The target is a recombinase family protein from Enterococcus, possibly a single domain of it.

Target sequence: MKYGYVRVSTRSQFEKETYLKQIEILKAEGVLEDNIFIENVSGKNTKDRPVFNNLIEILKENDTLIVTKLDRLARNTADALKIAELLTSKNITLNILNMGILDNKPSGKLMFTMFSAFAEFERNLIAERMLEGREYKRQNDLD

Starting nanobody, numbered sequentially along the chain: QVQLQESGGGLVQPGGSLRLSCAASGTYSDIFNAGWYRQAPGKERELVASIIVYDKTKYAESVEGRFTISRDNVKNTLYLQMNSLKPEDTAMYYCRDRNFGSWGQGTQVTVSS

The predicted pose of the binder on its target:
Amino acid sequence: MKYGYVRVSTRSQFEKETYLKQIEILKAEGVLEDNIFIENVSGKNTKDRPVFNNLIEILKENDTLIVTKLDRLARNTADALKIAELLTSKNITLNILNMGILDNKPSGKLMFTMFSAFAEFERNLIAERMLEGREYKRQNDLD
Amino acid sequence: QVQLQESGGGLVQPGGSLRLSCAASGTYSDIFNAGWYRQAPGKERELVASIIVYDKTKYAESVEGRFTISRDNVKNTLYLQMNSLKPEDTAMYYCRDRNFGSWGQGTQVTVSS
């Protein structure tokens, strides 16, 4: 069974139009409208992603979870990788339409390897920015 | 977790109107991906109307122009305004939260002369 996950904010008309495009893309991938789960990040009690957590509990072996972009699924590559590892351990396919399919096939394992490298790069880049910020502040304080 | 309670059903004459309500309660009671479904005797449950965040709506062809789905975010309530009712609209009407798969208990609508 194919499932879709959409994240949306209710704060602007532009964001309303963006989520409608996500829904149309998911339908074009074969996701039934009843299988599209929508997280409203502007709603009450959505900080812990209750819709996403419920979807994860519903997903079964041989299901496919489809999202249009990585940032609809996770804040960064490391978090997306954790989700993909969980789904793959249950033999559930994760299809991130603008990046690729994460599953147990050779091409999916290549995607896992690439995501792991990107996640490490992101962590190293963040660490460099924090170090650079501390050095800049230290220089300014010596004045 | 969402709990749903329908109300507003009843017996009406053809051409009449009813307004169904679906009150949501529980920890995650914001209704923003939901719908009204109906089941006539001996038939499968069918979608009547759905609503997604910011009032994007969809209707079954048989009710378009006669029924209007809406929601009140303050009261966490989903509505179905049914106008120009026909005998073929006779069914048990259910609301559903699509995000959590929750169903209400149903409310009977009977259109009979």
């Amino acid at each position: 069974m194919k499932y879709g996950y959409v994240r949306v904010s209710t704060r602007s008309q532009f964001e309303k139009e963006t989520y409608l495009k996500q829904i149309e893309i998911l339908k074009a991938e074969g996701v039934l409208e009843d299988n599209i789960f929508i997280e409203n990040v502007s709603g009450k009690n959505t900080k812990d992603r209750p819709v996403f957590n419920n979807l994860i509990e519903i997903l079964k072996e041989n299901d496919t979870l489809i999202v249009t972009k990585l940032d609809r699924l996770a804040r960064n590559t490391a978090d997306a990788l954790k989700i993909a590892e969980l789904l793959t351990s249950k033999n559930i396919t994760l299809n991130i339409l603008n990046m690729g399919i994460l599953d147990n096939k050779p091409s999916g394992k290549l995607m896992f390897t690439m995501f792991s490298a990107f996640a490490e790069f992101e962590r190293n880049l963040i660490a460099e920015r924090m170090l650079e910020g501390r050095e800049y502040k230290r220089q300014n304080d010596l004045d | 977790q969402v709990q749903l309670q329908e109300s507003g059903g009843g017996l009406v004459q053809p051409g009449g109107s009813l307004r169904l309500s679906c009150a949501a309660s529980g920890t995650y009671s914001d209704i923003f991906n939901a719908g009204w479904y109906r089941q006539a005797p001996g038939k499968e449950r069918e979608l009547v109307a759905s609503i997604i965040v910011y009032d994007k709506t969809k209707y079954a062809e048989s009710v378009e122009g006669r029924f209007t789905i809406s929601r009140d975010n303050v009261k966490n309530t989903l509505y179905l305004q049914m106008n120009s009712l026909k005998p073929e609209d006779t069914a048990m009407y259910y609301c559903r939260d699509r995000n959590f798969g929750s169903w209400g208990q149903g409310t009977q609508v009977t259109v009979s002369s």

All structures and binding effects described here are computed rather than measured.

The first variant carries F32V in the binder's CDR1, where the phenylalanine lies against target residues I38, E39 and N40. Against the target, F32V makes for a better predicted binder. Valine keeps I38 and N40 but lets go of E39. Elsewhere, binder Y54 reaches target V8, while binder I52 and R98 stop packing against target I23 and E33, respectively. A compact side chain may sit more easily on this target strand. The variant becomes the baseline.

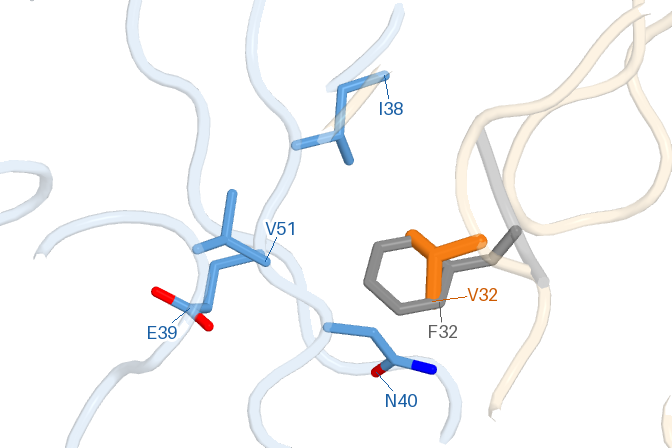
F32V beside target I38, E39, N40 and V51, with the old side chain in gray, the new one in orange and target residues in blue. Dashes in these pictures mark polar contacts in a single prediction; a bond that most other predictions lack is treated as absent in the text.

The next edit is K58N in CDR2, where the lysine forms a salt bridge with target E33. The computed binding call is a gain. Asparagine only grazes E33, which binder R98 now packs against again, and binder V53 loses its backbone hydrogen bond to target Y19. In the starting design the lysine also lay near target K27, so removing its positive charge may relieve a repulsion. K58N joins the baseline.

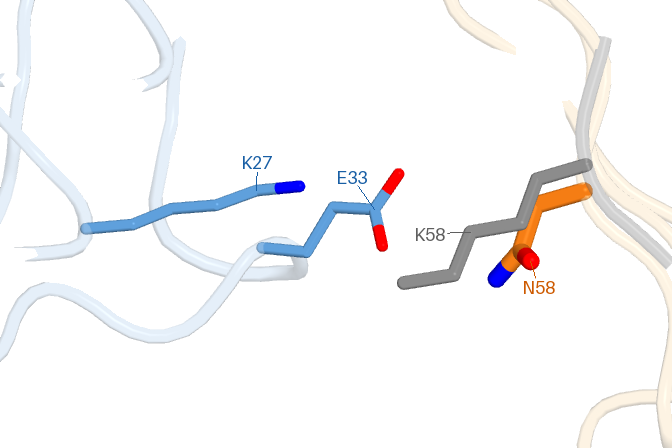
K58N with target K27 and E33.

Also in CDR2, Y54K replaces a tyrosine that hydrogen-bonds to the backbone of target S9 and S12 and rests on T10, K16 and Y19. The edit counts as roughly neutral for predicted binding. Lysine makes the same contacts, and binder V53 recovers its bond to Y19. Its long hydrocarbon stem and polar tip can apparently stand in for the ring and hydroxyl. The baseline keeps tyrosine.

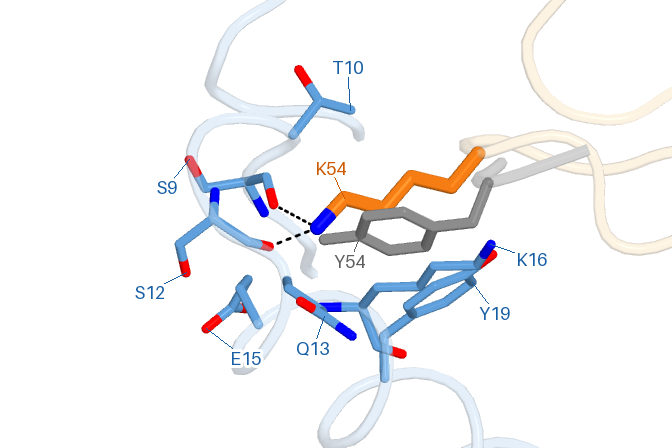
Y54K among target S9, T10, S12, K16 and Y19.

In CDR1, D30W replaces an aspartate that touches target K44 and hydrogen-bonds to its backbone. This makes for a far worse binder in the prediction. Tryptophan finds no stable contact, binder T27 and Y28 both lose hold of target N45, and binder Y54 loses its bond to S12. Exchanging a small polar group for a large hydrophobic one probably unsettles the surrounding loop. The edit is dropped.

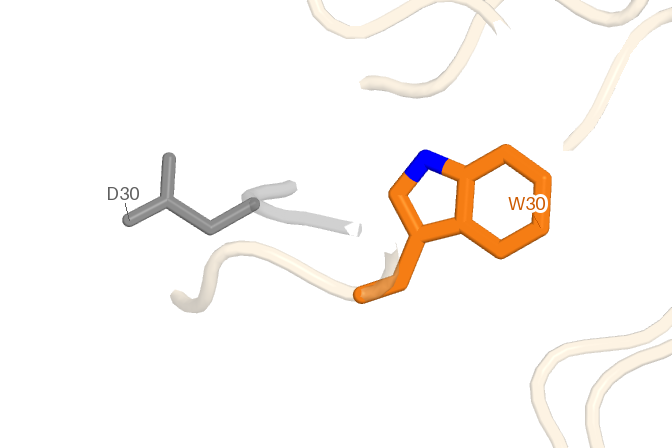
D30W, with the old binder laid onto the new pose and no target residue near enough to be drawn.

The following variant pairs D30V with N33H, both in CDR1. D30 holds target K44, while N33 hydrogen-bonds to the backbone of target I36 and packs against I38. The predicted result is a large loss. No reliable binding pose emerges, so there are no new contacts to read. Valine cannot hydrogen-bond through its side chain, and histidine may fit poorly against the strand, but their effects cannot be separated. Neither is kept.

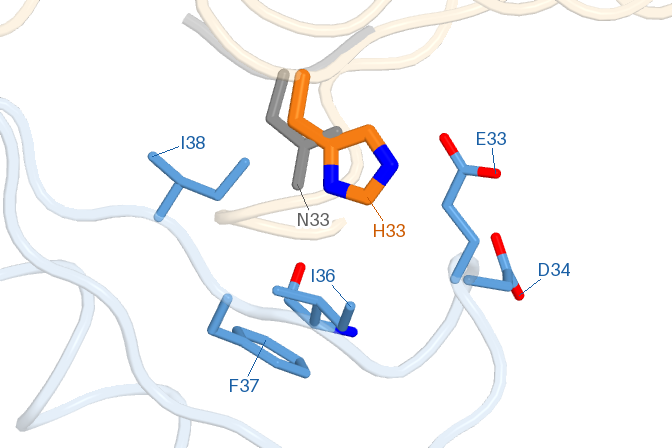
N33H with target E33, D34, I36, F37 and I38.

N33G removes that same asparagine side chain from target I36 and I38. It comes with F100L in CDR3, where phenylalanine covers target P50, V51 and N54 on a helix. The pair is a heavy loser for predicted binding, and the model cannot place the binder with confidence. Glycine has no side chain to offer the strand, and leucine lacks a flat face for the helix; either could matter. The baseline stands.

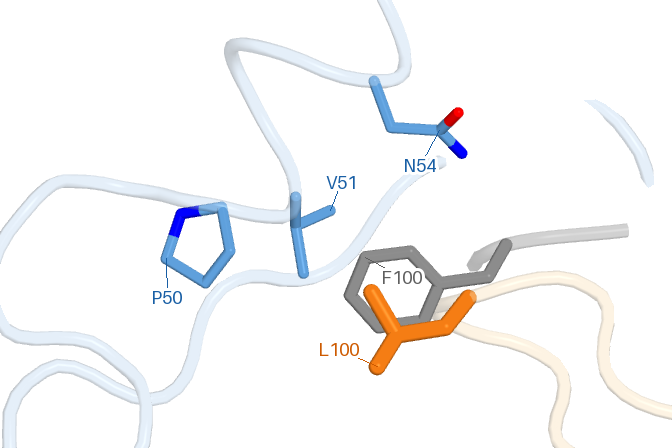
F100L with target P50, V51 and N54.

Two tyrosines change together in Y28I and Y54S. Y28, in CDR1, rests on target N45 and P50, and Y54 spans target S9, T10, S12, K16 and Y19. The edits make for a worse modelled binder. Isoleucine has no lasting contact, and serine only brushes K16 and Y19. Binder D30 also leaves target K44, and V53 leaves target V8. The smaller side chains probably fail to reach their surfaces, though the cost of each is unknown. Both are discarded.

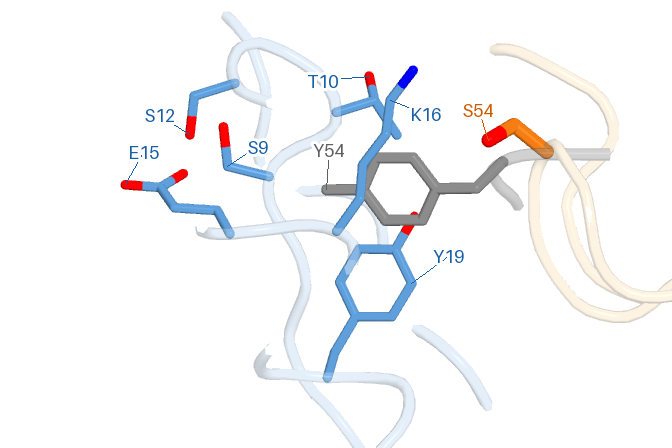
Y54S near target S9, T10, S12, K16 and Y19.

N99R and F100Y alter neighboring positions in CDR3. N99 hydrogen-bonds to the backbone of target I38, packs against V51 and bonds to N54 through its own backbone, while F100 covers P50, V51 and N54. The computed call is a large loss, with no dependable pose. Arginine may be too long for the space between strand and helix, but the tyrosine's added hydroxyl could also contribute. The baseline is unchanged.

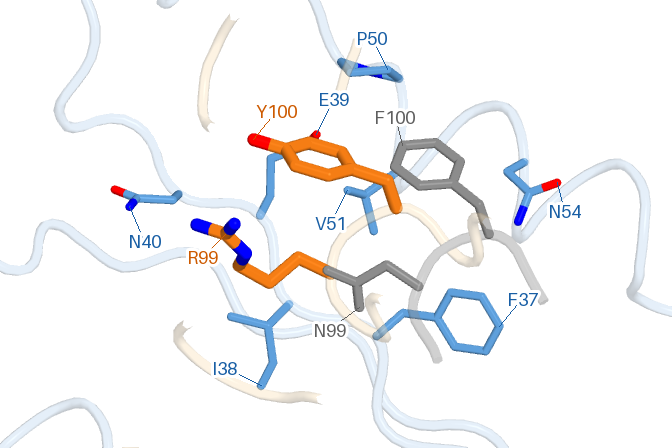
N99R and F100Y with target I38, N40, P50, V51 and N54.

R98N changes a CDR3 arginine that packs against target E33 and D34 and forms salt bridges with both. For predicted binding, it is a loser by a wide margin. Asparagine makes only glancing contact with target D34 and F37. It gives up charge and bulk at once, and probably leaves this acidic loop with little to rest against. The edit is not kept.

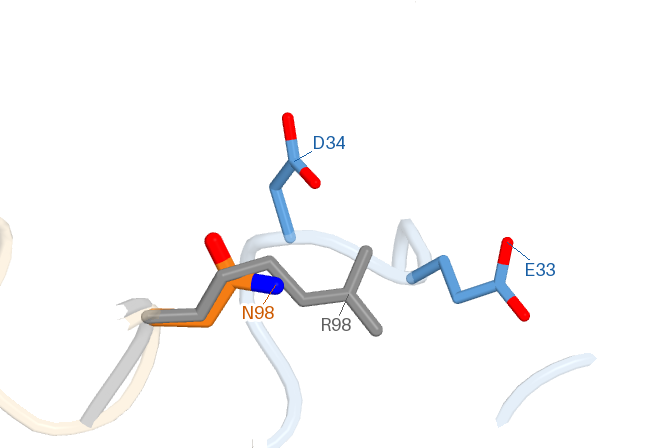
R98N beside target E33 and D34.

F100W enlarges the ring that lies on target P50, V51 and N54. The expected result is an essentially unchanged binder. Tryptophan covers the same residues, while binder D30 stops packing against target K44. This helix surface seems to accept a larger aromatic group without rewarding it. Phenylalanine stays.

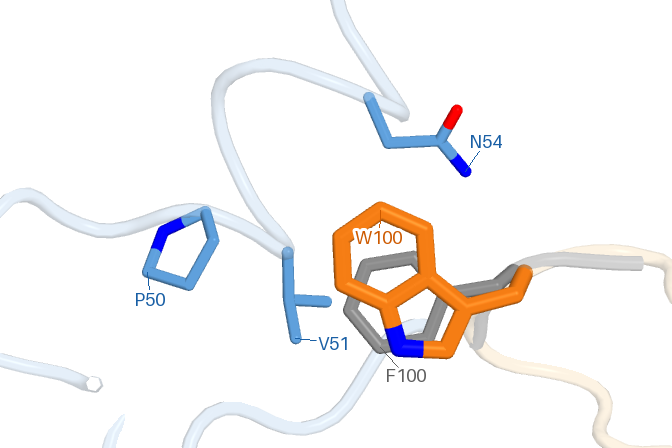
F100W against target P50, V51 and N54.

The next variant combines Y28P, at the ring touching target N45 and P50, with R98Y, at the arginine bridging target E33 and D34. The predicted binding call is a loss. Proline still touches P50 and forms a backbone hydrogen bond to N45, but binder T27 loses its own bond to N45. Tyrosine packs against D34 without a salt bridge, and the binder's framework residue Y37 loses its hydrogen bond to D34. Both sites are thus rearranged, and either could account for the result. Neither edit is carried forward.

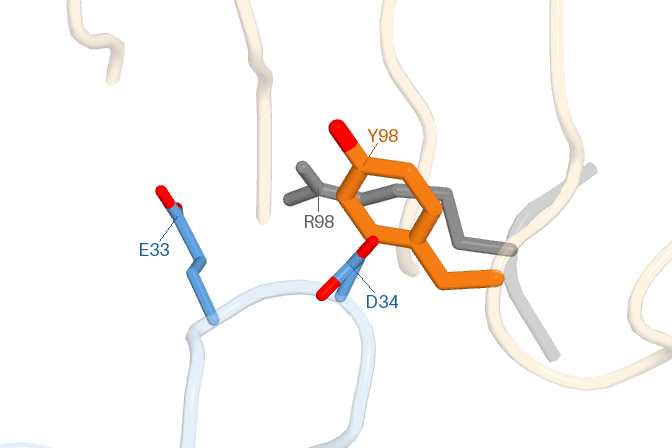
R98Y beside target E33 and D34.

Y54F and R98F place phenylalanine at two sites. Y54 bonds to the backbone of target S9 and S12 and packs against T10, K16 and Y19, while R98 pairs with target E33 and D34. Together the edits are a predicted winner. F54 gives up the hydrogen bonds but extends its packing to target Q13 and L20, and F98 lies against D34. Binder N58 settles onto E33, and D30 releases K44. Broader packing on the helix may outweigh the lost polar contacts, although this variant alone cannot divide the credit. Both edits enter the baseline.

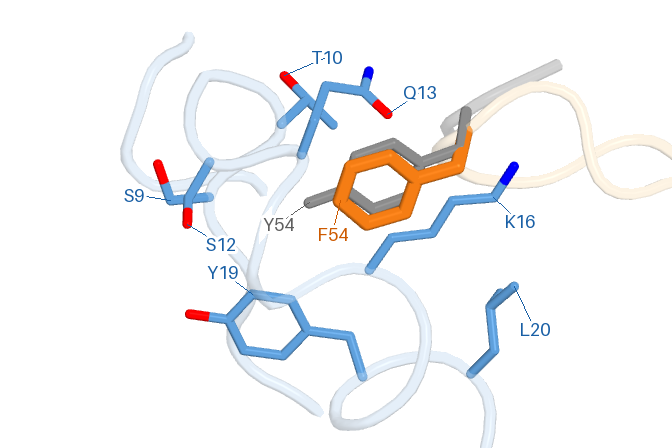
Y54F among target T10, Q13, K16, Y19 and L20.

In CDR2, I52T replaces an isoleucine touching target I23 and I38, and K56V replaces a lysine resting on target L20. The pair makes for a better binder in the model. Threonine keeps I38 and adds a hydrogen bond to target Y19, while valine packs against both Y19 and L20. Binder V53 also gains Y19, and F54 reaches target E15. The loop appears to close around Y19, with a hydroxyl for hydrogen bonding and nonpolar groups for packing. Both edits are carried forward, their separate contributions unknown.

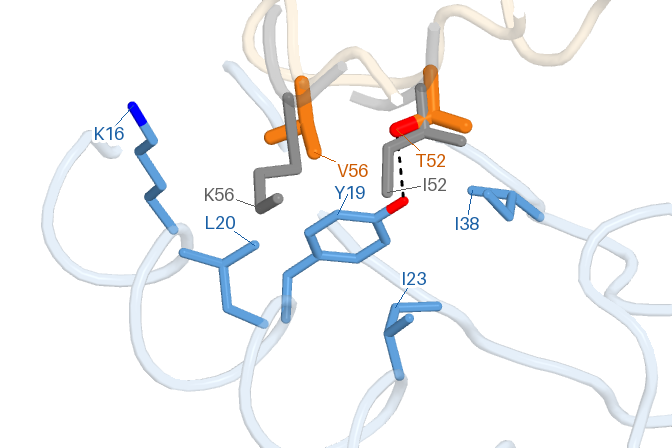
I52T and K56V with target K16, Y19, L20, I23 and I38.

S50Y changes a CDR2 serine that hydrogen-bonds to target E33. It is paired with F100L, at the ring covering target P50, V51 and N54. The computed call is a large loss, and no trustworthy pose is found. Tyrosine may crowd E33. F100L has now appeared in two poorly scoring variants, which makes it suspect, but in neither is it the only edit. The baseline stands.

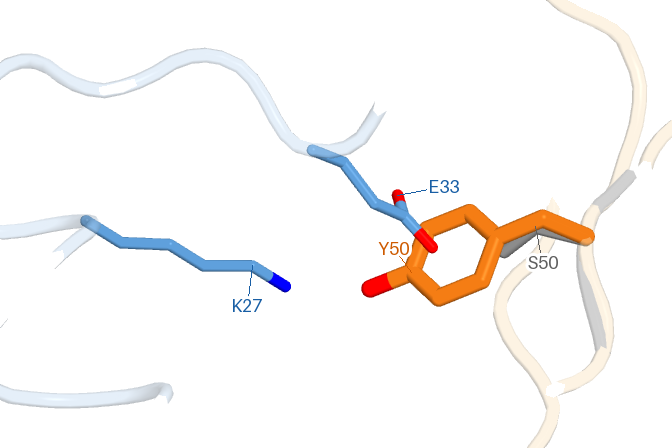
S50Y with target K27 and E33, the variant laid onto the earlier design's pose.

F98R restores the original arginine in place of the phenylalanine lying on target D34. The reversal is about neutral for predicted binding. The salt bridges to E33 and D34 return, and binder V32 gains contact with target I38, while N58 stops packing against E33. Charge therefore seems dispensable here if a suitable large side chain covers D34. The result also suggests that Y54F supplied the earlier gain it shared with R98F, although CDR2 has changed since. F98 stays.

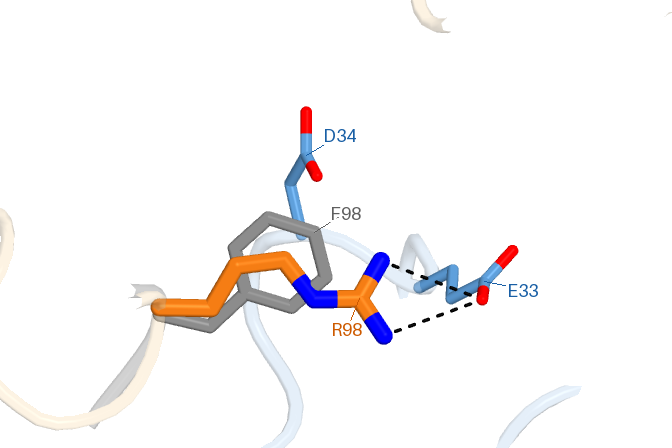
F98R beside target E33 and D34.

Y28W enlarges the ring on target N45 and P50, while F54I replaces the ring that now touches target V8, T10, E15, K16 and Y19. The edits make for a far worse predicted binder, whose position on the target is uncertain. Branched isoleucine may not span the surface that phenylalanine covers, or tryptophan may crowd CDR1. Both are dropped.

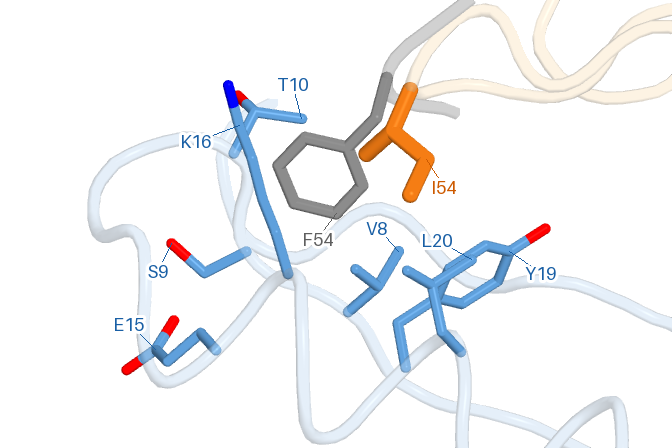
F54I among target V8, T10, E15, K16 and Y19.

N33S shortens the side chain that bonds to the backbone of target I36 and packs against I38. Alongside it, F54L removes the ring from target V8, T10, E15, K16 and Y19. The predicted call is a large loss, again without a credible pose. Serine may fall short of the strand, and leucine may cover too little of the helix, but neither effect is isolated. The baseline is retained.

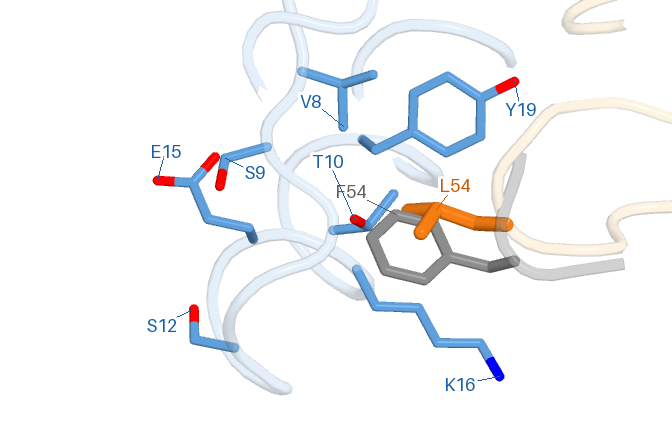
F54L among target V8, T10, E15, K16 and Y19.

The best design overall carries F32V, I52T, Y54F, K56V, K58N and R98F. It is predicted to bind far better than the starting nanobody, and its interface is modelled with confidence.

Final sequence: QVQLQESGGGLVQPGGSLRLSCAASGTYSDIVNAGWYRQAPGKERELVASITVFDVTNYAESVEGRFTISRDNVKNTLYLQMNSLKPEDTAMYYCRDFNFGSWGQGTQVTVSS

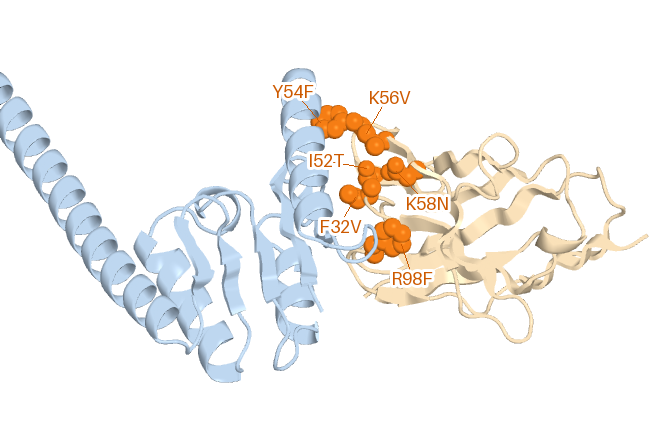
The whole final complex, with the target in pale blue, the binder in pale orange and side chains that differ from the start as orange spheres.

The predictions favor a binder whose CDR2 packs closely around target Y19. Phenylalanine at binder position 54 covers the helix and nearby V8 and T10, threonine at 52 supplies a hydrogen bond, and valines at 53 and 56 add nonpolar contact. Position 54 seems to need reach: tyrosine and lysine perform alike, whereas serine, isoleucine and leucine appear only in variants predicted to be worse.

Along the target strand, the predictions favor keeping binder N33 and N99, whose amides bond to the backbone of I36 and I38, with a compact valine at 32. Aromatic rings suit target P50, with tyrosine at binder position 28 and phenylalanine or tryptophan at 100. At the acidic E33 and D34 loop, the favored arrangement is small, neutral polar residues at binder positions 50 and 58, the retained Y37 and R96, and phenylalanine or arginine at 98.

The clearest things to avoid are tryptophan at 30 and asparagine at 98, each a large predicted loss on its own. Replacing N33, N99, S50 or Y28, or putting leucine at 100, also looks risky, although that evidence comes only from paired edits.